# Designing a minibinder against a YraN family protein

The target is a YraN family protein from an unclassified Acidimicrobium.

Target sequence: MVARNFRSKRGELDVVLIHGTVLVVCEVKARANNAFGFAAEAVTPAKQVKVRRATFDFVEHLRAHDAALHARIRSTRFDVATITGVQLEVLSNAF

Starting binder sequence: SVRRGYRELIRRTKDEYDKALLTAFVDMQIEKAVAAILGDPEGIRRAEDRYYDTATRIRENRKRRQRRRSQ

All structures and outcomes below come from computational prediction, and none has been confirmed by experiment.

## Ile30Arg

Ile30, in the binder's second helix, packs against target Arg4, Val15 and Val28. Replacing it with arginine is predicted to be tolerated, with no clear gain, so the starting design remains the best so far.

Of those three contacts, the arginine keeps only Val15. Its long aliphatic stem may stand in for part of the isoleucine.

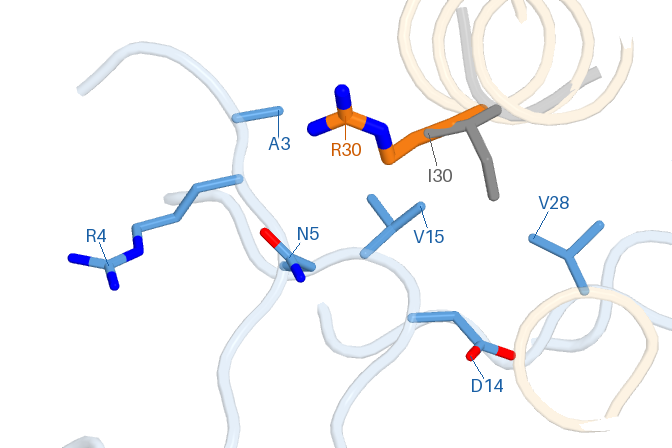
Ile30Arg near target Arg4, Val15 and Val28, with the old side chain in gray, the new one in orange and target residues in blue. Only one of the repeated predictions is pictured each time, with dashes for its possible hydrogen bonds; the text counts only contacts that most of the models share.

## Ser1His + Glu31Trp + Leu38Glu

At the binder's N-terminus, Ser1 hydrogen-bonds to target Asp14. In the second helix, Glu31 grazes target Arg4, and Leu38 rests on target Leu17 and His19. The variant is disfavored by the calculation.

It has no reliable placement on the target. Losing the serine's hydrogen bond, adding a bulky ring or putting a charge beside a leucine could each contribute, and their effects cannot be separated.

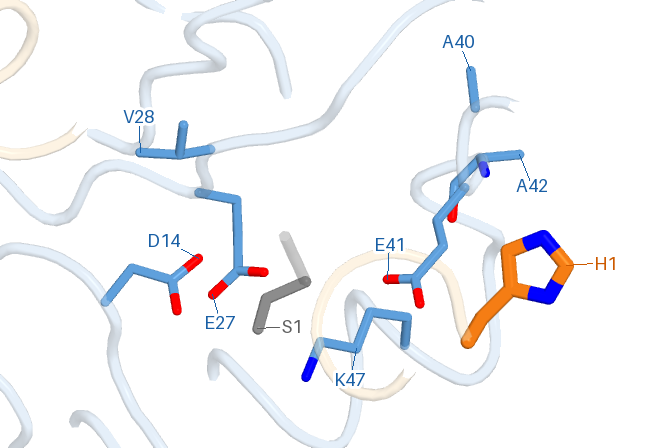
Ser1His, overlaid on the earlier design's pose, near target Asp14, Glu27 and Glu41.

## Tyr6Phe + Ile37Thr + Leu38Phe

Tyr6, in the binder's first helix, lies against target Phe38. Binder Ile37 packs on target Leu17, Val24 and Cys26, while its neighbor Leu38 meets target Leu17 and His19. Predicted binding is much weaker.

The complex is too uncertain to read new contacts from it. Two replacements reshape adjacent side chains facing the target's strands, which may spoil the fit, but this variant alone cannot single out a cause.

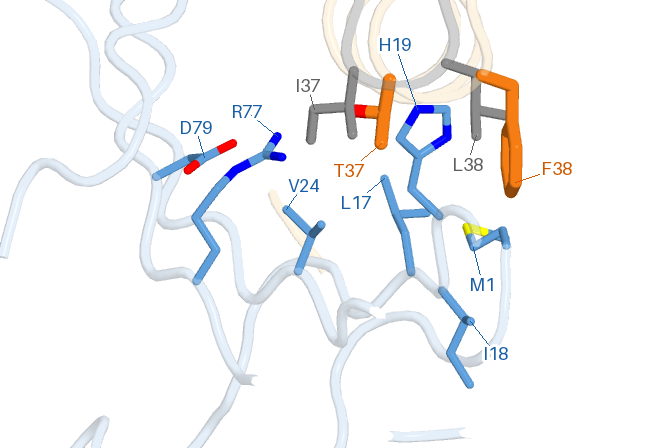
Ile37Thr and Leu38Phe with target Leu17, His19 and Val24.

## Ile37Arg

Here only binder Ile37 changes, the residue seated on target Leu17, Val24 and Cys26. Arginine is predicted to be severely damaging.

No dependable binding arrangement emerges. The three target side chains form a nonpolar patch, where a long, charged residue would probably be costly to bury.

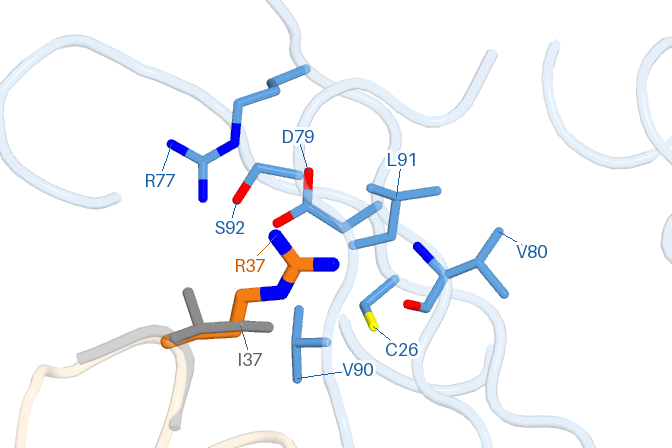
Ile37Arg, superimposed on the earlier design's pose, near target Cys26, Arg77 and Asp79.

## Ile37Gln

Glutamine, polar but uncharged, now takes the place of binder Ile37 against target Leu17, Val24 and Cys26. The calculation strongly disfavors it.

The binder's position is again uncertain, so charge alone is unlikely to explain the arginine result. An amide also needs hydrogen-bond partners, which this patch is poorly equipped to supply.

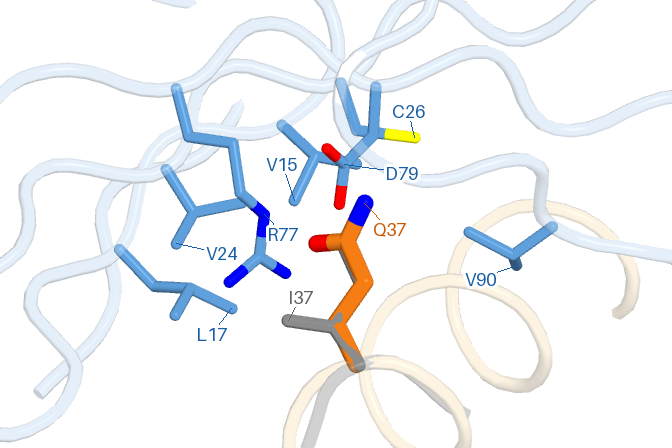
Ile37Gln, placed on the earlier design's pose, with target Leu17, Val24 and Cys26.

## Ile37Thr

Threonine shares the β-branching of binder Ile37, but offers a smaller side chain and a hydroxyl to target Leu17, Val24 and Cys26. Predicted binding is far weaker.

This variant also lacks a trustworthy docked structure. Three different polar residues fare badly here, suggesting that the site needs nonpolar packing. Ile37Thr alone could account for the earlier result with Tyr6Phe + Ile37Thr + Leu38Phe.

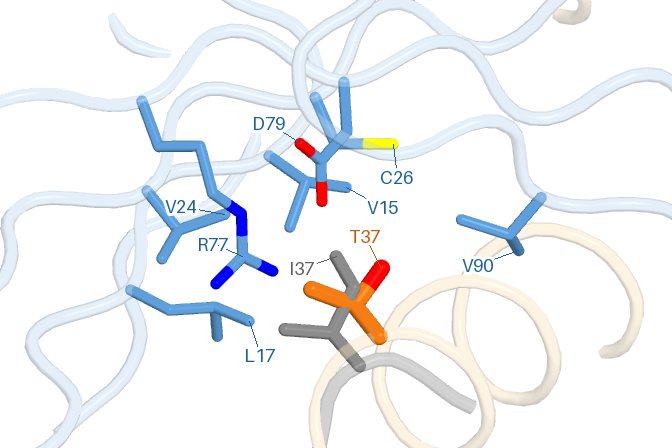
Ile37Thr beside target Leu17, Val24 and Cys26.

## Arg7Glu

Binder Arg7, in the first helix, forms a salt bridge with target Glu12 but also sits close to the like charge of target Arg7. Reversing its charge leaves predicted binding about the same, and the replacement is not kept.

The glutamate pairs with target Arg7, and binder Arg4 takes up a salt bridge with target Glu12. With both charges available on the target, either sign can apparently find a partner.

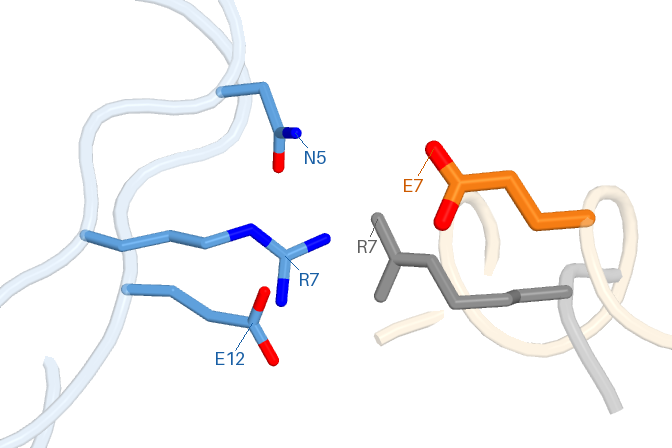
Arg7Glu with target Asn5, Arg7 and Glu12.

## Leu21Arg

Leu21, in the binder's second helix, makes no consistent contact with the target. Arginine is predicted to be tolerated without improving on the best design so far.

It only brushes target Phe36, probably because this position lies at the rim of the interface. Elsewhere, binder Arg7 gains contacts with target Asn5, and binder Val2 loses those with target Val28 and Lys29.

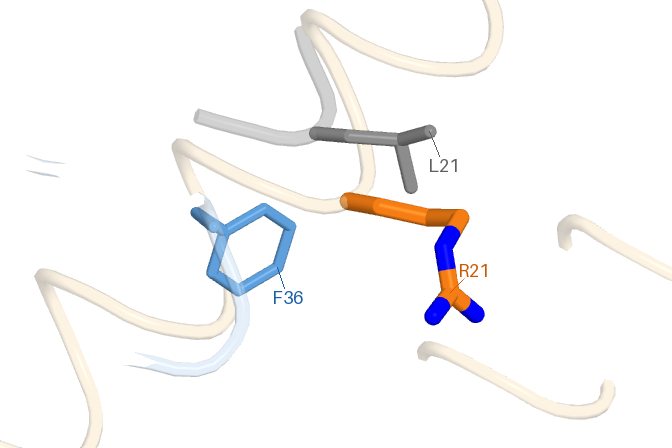
Leu21Arg next to target Phe36.

## Glu31Ala

Binder Glu31 makes only glancing contact with target Arg4. The calculation is essentially indifferent to alanine here, and the starting design stands.

The alanine has no lasting target contact. Opposite charges can lie near each other and contribute little, as seems to be the case for the original pair.

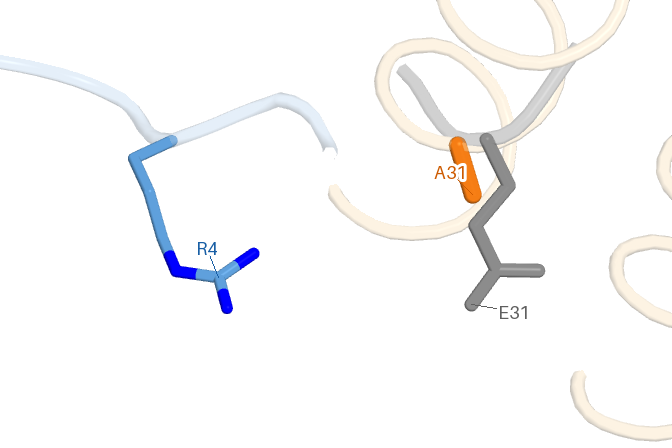
Glu31Ala near target Arg4.

## Lys32Ile

Lys32, in the binder's second helix, hydrogen-bonds to the backbone of target Val86 and packs on target Leu88. With isoleucine, predicted binding is weaker.

The variant cannot be placed with confidence. Lysine combines a nonpolar stem with a hydrogen-bonding tip, and isoleucine probably suits the site less well because it has neither the reach nor the side-chain donor.

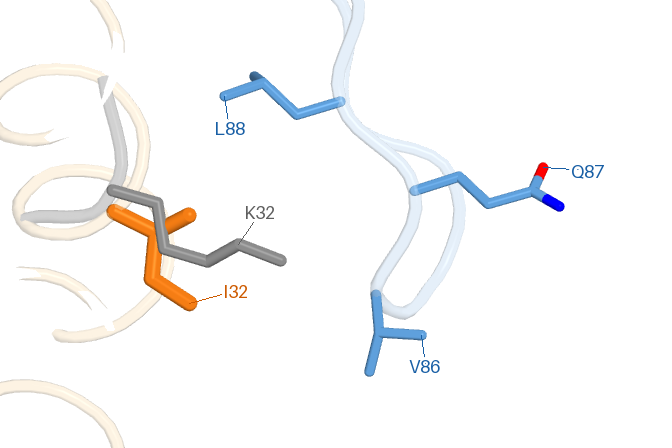
Lys32Ile with target Val86, Gln87 and Leu88.

## Leu21Phe + Leu22Glu + Ala33Met

All three positions lie in the binder's second helix. Leu21 has no regular partner, Leu22 packs on target Phe36, and Ala33 sits against target Leu88. The combination is predicted to be damaging.

Its contacts cannot be reliably modelled. Glutamate may be a poor neighbor for the aromatic ring, or methionine may crowd the space that alanine fits, but no replacement is isolated.

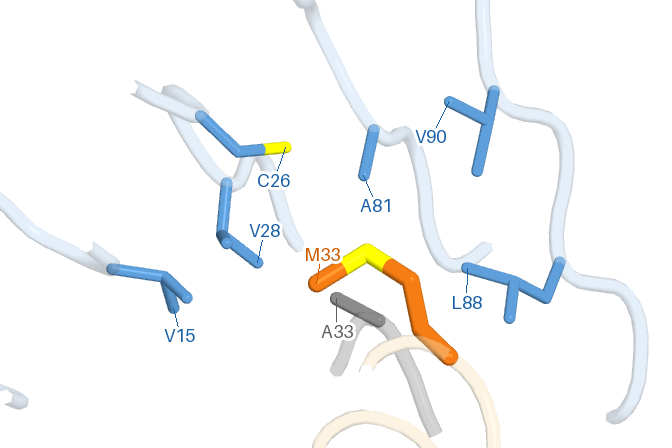
Ala33Met among target Cys26, Val28, Ala81 and Leu88.

## Leu38Ala

Binder Leu38 covers target Leu17 and His19. Shortening it to alanine is disfavored by the calculation.

The alanine no longer packs on Leu17 and scarcely reaches His19, while binder Val2 loses its contact with target Lys29. The likely cost is the loss of nonpolar surface beside binder Ile37.

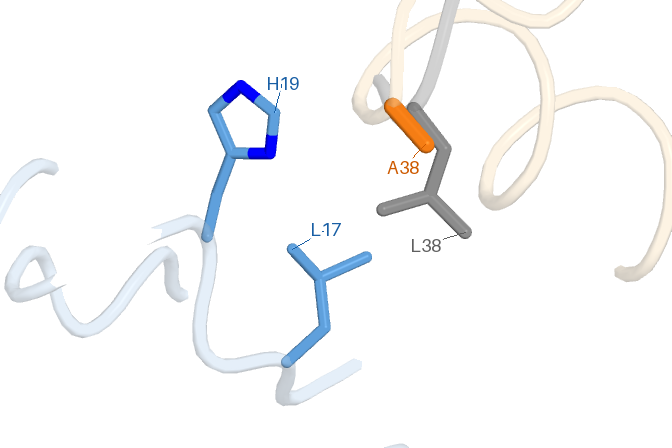
Leu38Ala with target Leu17 and His19.

## Val2Leu

Val2, at the start of the binder's first helix, makes a backbone-to-backbone hydrogen bond with target Val28 and packs on target Val28, Lys29 and Ile83. Predicted binding is stronger with leucine, and this variant becomes the best design so far.

Leu2 keeps the hydrogen bond and the packing on Val28 and Ile83, gives up Lys29, and adds a hydrogen bond from its backbone to target Asp14. Binder Arg3 gains one to the backbone of target Arg4, although binder Leu38 loses touch with target Leu17. Leucine branches farther from the main chain than valine, which may let the N-terminus settle into better hydrogen-bonding geometry.

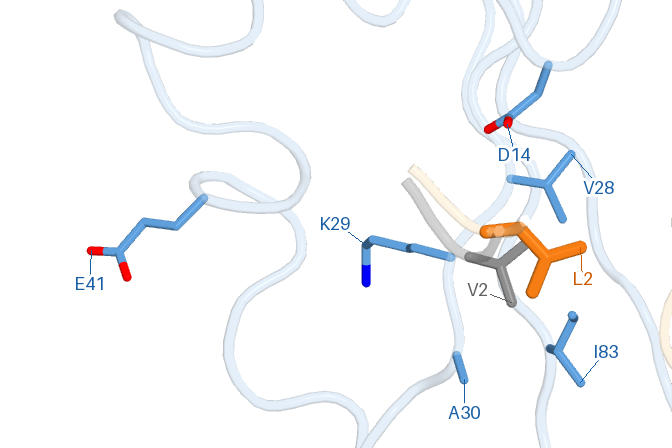
Val2Leu with target Asp14, Val28, Lys29 and Ile83.

## Arg3Tyr + Phe25Trp + Gln29Ala

In the design carrying Leu2, binder Arg3 packs on target Asn5 and hydrogen-bonds to the backbone of target Arg4, while its own backbone bonds to target Asp14. In the second helix, Phe25 only skims target Ile83 and Gly85, and Gln29 packs on target Ile83 and hydrogen-bonds to the backbone of target Val86. The calculation strongly favors this variant, which becomes the best design so far, with all three replacements joining Val2Leu.

Tyr3 lies against target Arg4, Asn5 and Asp14 and retains its backbone bond to Asp14. Trp25 packs on target Ala30, Phe36, Phe38 and Ile83, and hydrogen-bonds to the backbone of target Gly85. Ala29 keeps the Ile83 contact without glutamine's hydrogen bond. Binder Leu2 and Leu9 also gain packing on target Phe38.

The larger indole plausibly fills this hydrophobic site while supplying a donor that phenylalanine lacks, and alanine, one helical turn away, may make room for it. The gain nevertheless belongs to the three replacements together.

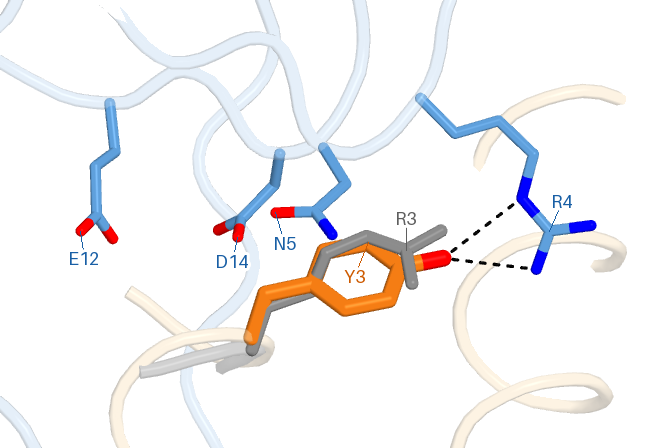
Arg3Tyr with target Arg4, Asn5, Glu12 and Asp14.

## Leu22Asp + Ile37Val + Leu38Met

In the best design so far, binder Leu22 packs on target Phe36 and Phe38, Ile37 on target Leu17, Val24 and Cys26, and Leu38 on target His19. Replacing these three is predicted to be highly damaging.

Val37 keeps all of isoleucine's partners, and Met38 reaches target Leu17 as well as His19. Asp22, however, makes no stable contact, and binder Leu2, Leu9 and Leu21 lose their packing on the two target phenylalanines. This points to the aspartate disrupting an aromatic cluster, though a cost from the other replacements cannot be excluded.

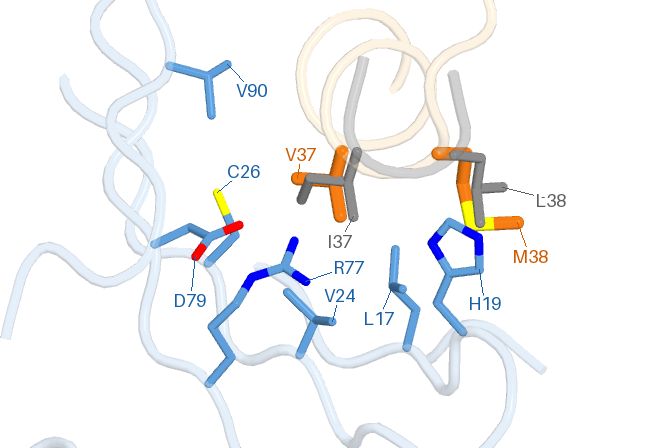
Ile37Val and Leu38Met with target Leu17, His19, Val24 and Cys26.

## Leu9Met + Lys32Gln + Ala33Lys

Leu9, in the binder's first helix, packs on target Phe36 and Phe38. Binder Lys32 bonds to the backbone of target Val86 and rests on target Leu88, and Ala33 lightly touches target Val28, Ala81 and Leu88. Predicted binding is much weaker for this variant.

No convincing complex is obtained. A lysine at position 33 would push a long, charged side chain into nonpolar surroundings, making it a reasonable suspect, but the other two replacements also alter interface residues.

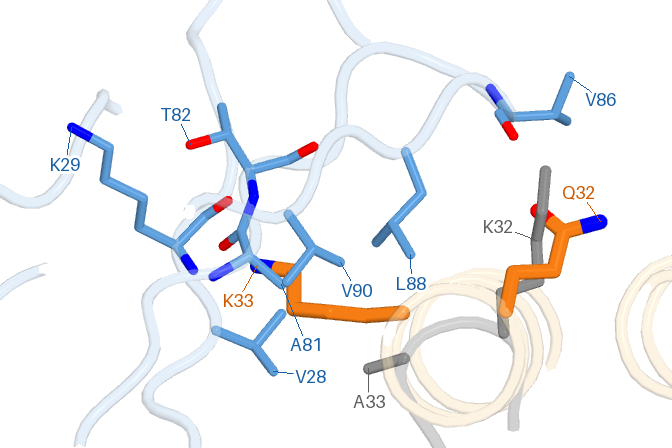
Ala33Lys and Lys32Gln, overlaid on the earlier design's pose, with target Val28, Ala81, Val86 and Leu88.

## Gly5Phe + Tyr17Glu + Ala33Thr

Gly5, in the binder's first helix, just reaches target Phe38. In the second helix, Tyr17 has no consistent target contact, and Ala33 lies loosely against target Val28, Ala81 and Leu88. The combination is predicted to be tolerated but brings no clear advantage, so it is not carried forward.

Neither Phe5 nor Glu17 steadily engages the target. Thr33 packs on target Cys26 and Val28, suggesting room for a modestly larger residue. That gain may be offset by binder Leu2 and Trp25 losing contact with target Phe38, and binder Leu21 with target Phe36.

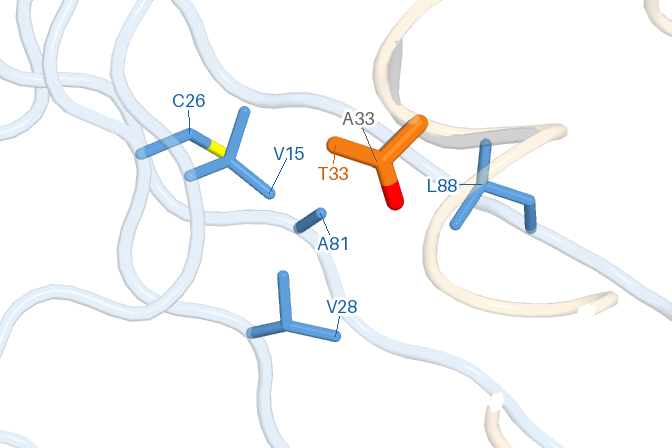
Ala33Thr with target Cys26, Val28, Ala81 and Leu88.

## The resulting design

The best design overall carries Val2Leu + Arg3Tyr + Phe25Trp + Gln29Ala. Its interface is modelled with confidence, and its predicted binding is much stronger than that of the starting design.

Final binder sequence: SLYRGYRELIRRTKDEYDKALLTAWVDMAIEKAVAAILGDPEGIRRAEDRYYDTATRIRENRKRRQRRRSQ

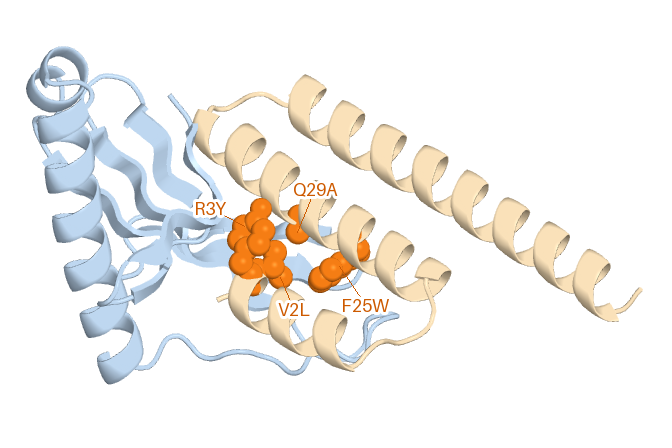
The whole final complex, with the target in pale blue, the binder in pale orange and side chains that differ from the start as orange spheres.

## What this target wants from a binder

On the target's strands, the predictions favor a nonpolar residue at binder position 37, against target Leu17, Val24 and Cys26. Isoleucine serves well, whereas arginine, glutamine and threonine are each strongly disfavored. Beside it, position 38 does better with leucine than with alanine.

Around target Phe36, Phe38 and Ile83, they favor a hydrophobic cluster built from binder Leu9, Leu22 and Trp25, with a small Ala29 nearby. At the binder's N-terminus, they favor Leu2 and Tyr3, whose backbones hydrogen-bond to target Asp14, with Leu2 also bonded to target Val28. The evidence for Tyr3, Trp25 and Ala29 applies to them as a set.

Binder position 32 appears to need a long side chain that can donate a hydrogen bond to the backbone of target Val86, as lysine does. Acidic residues at position 22 and long ones at position 33 are best avoided, although they appear only in combinations. Binder positions 7, 21, 30 and 31 each accept a very different side chain in the starting design, with little change in predicted binding.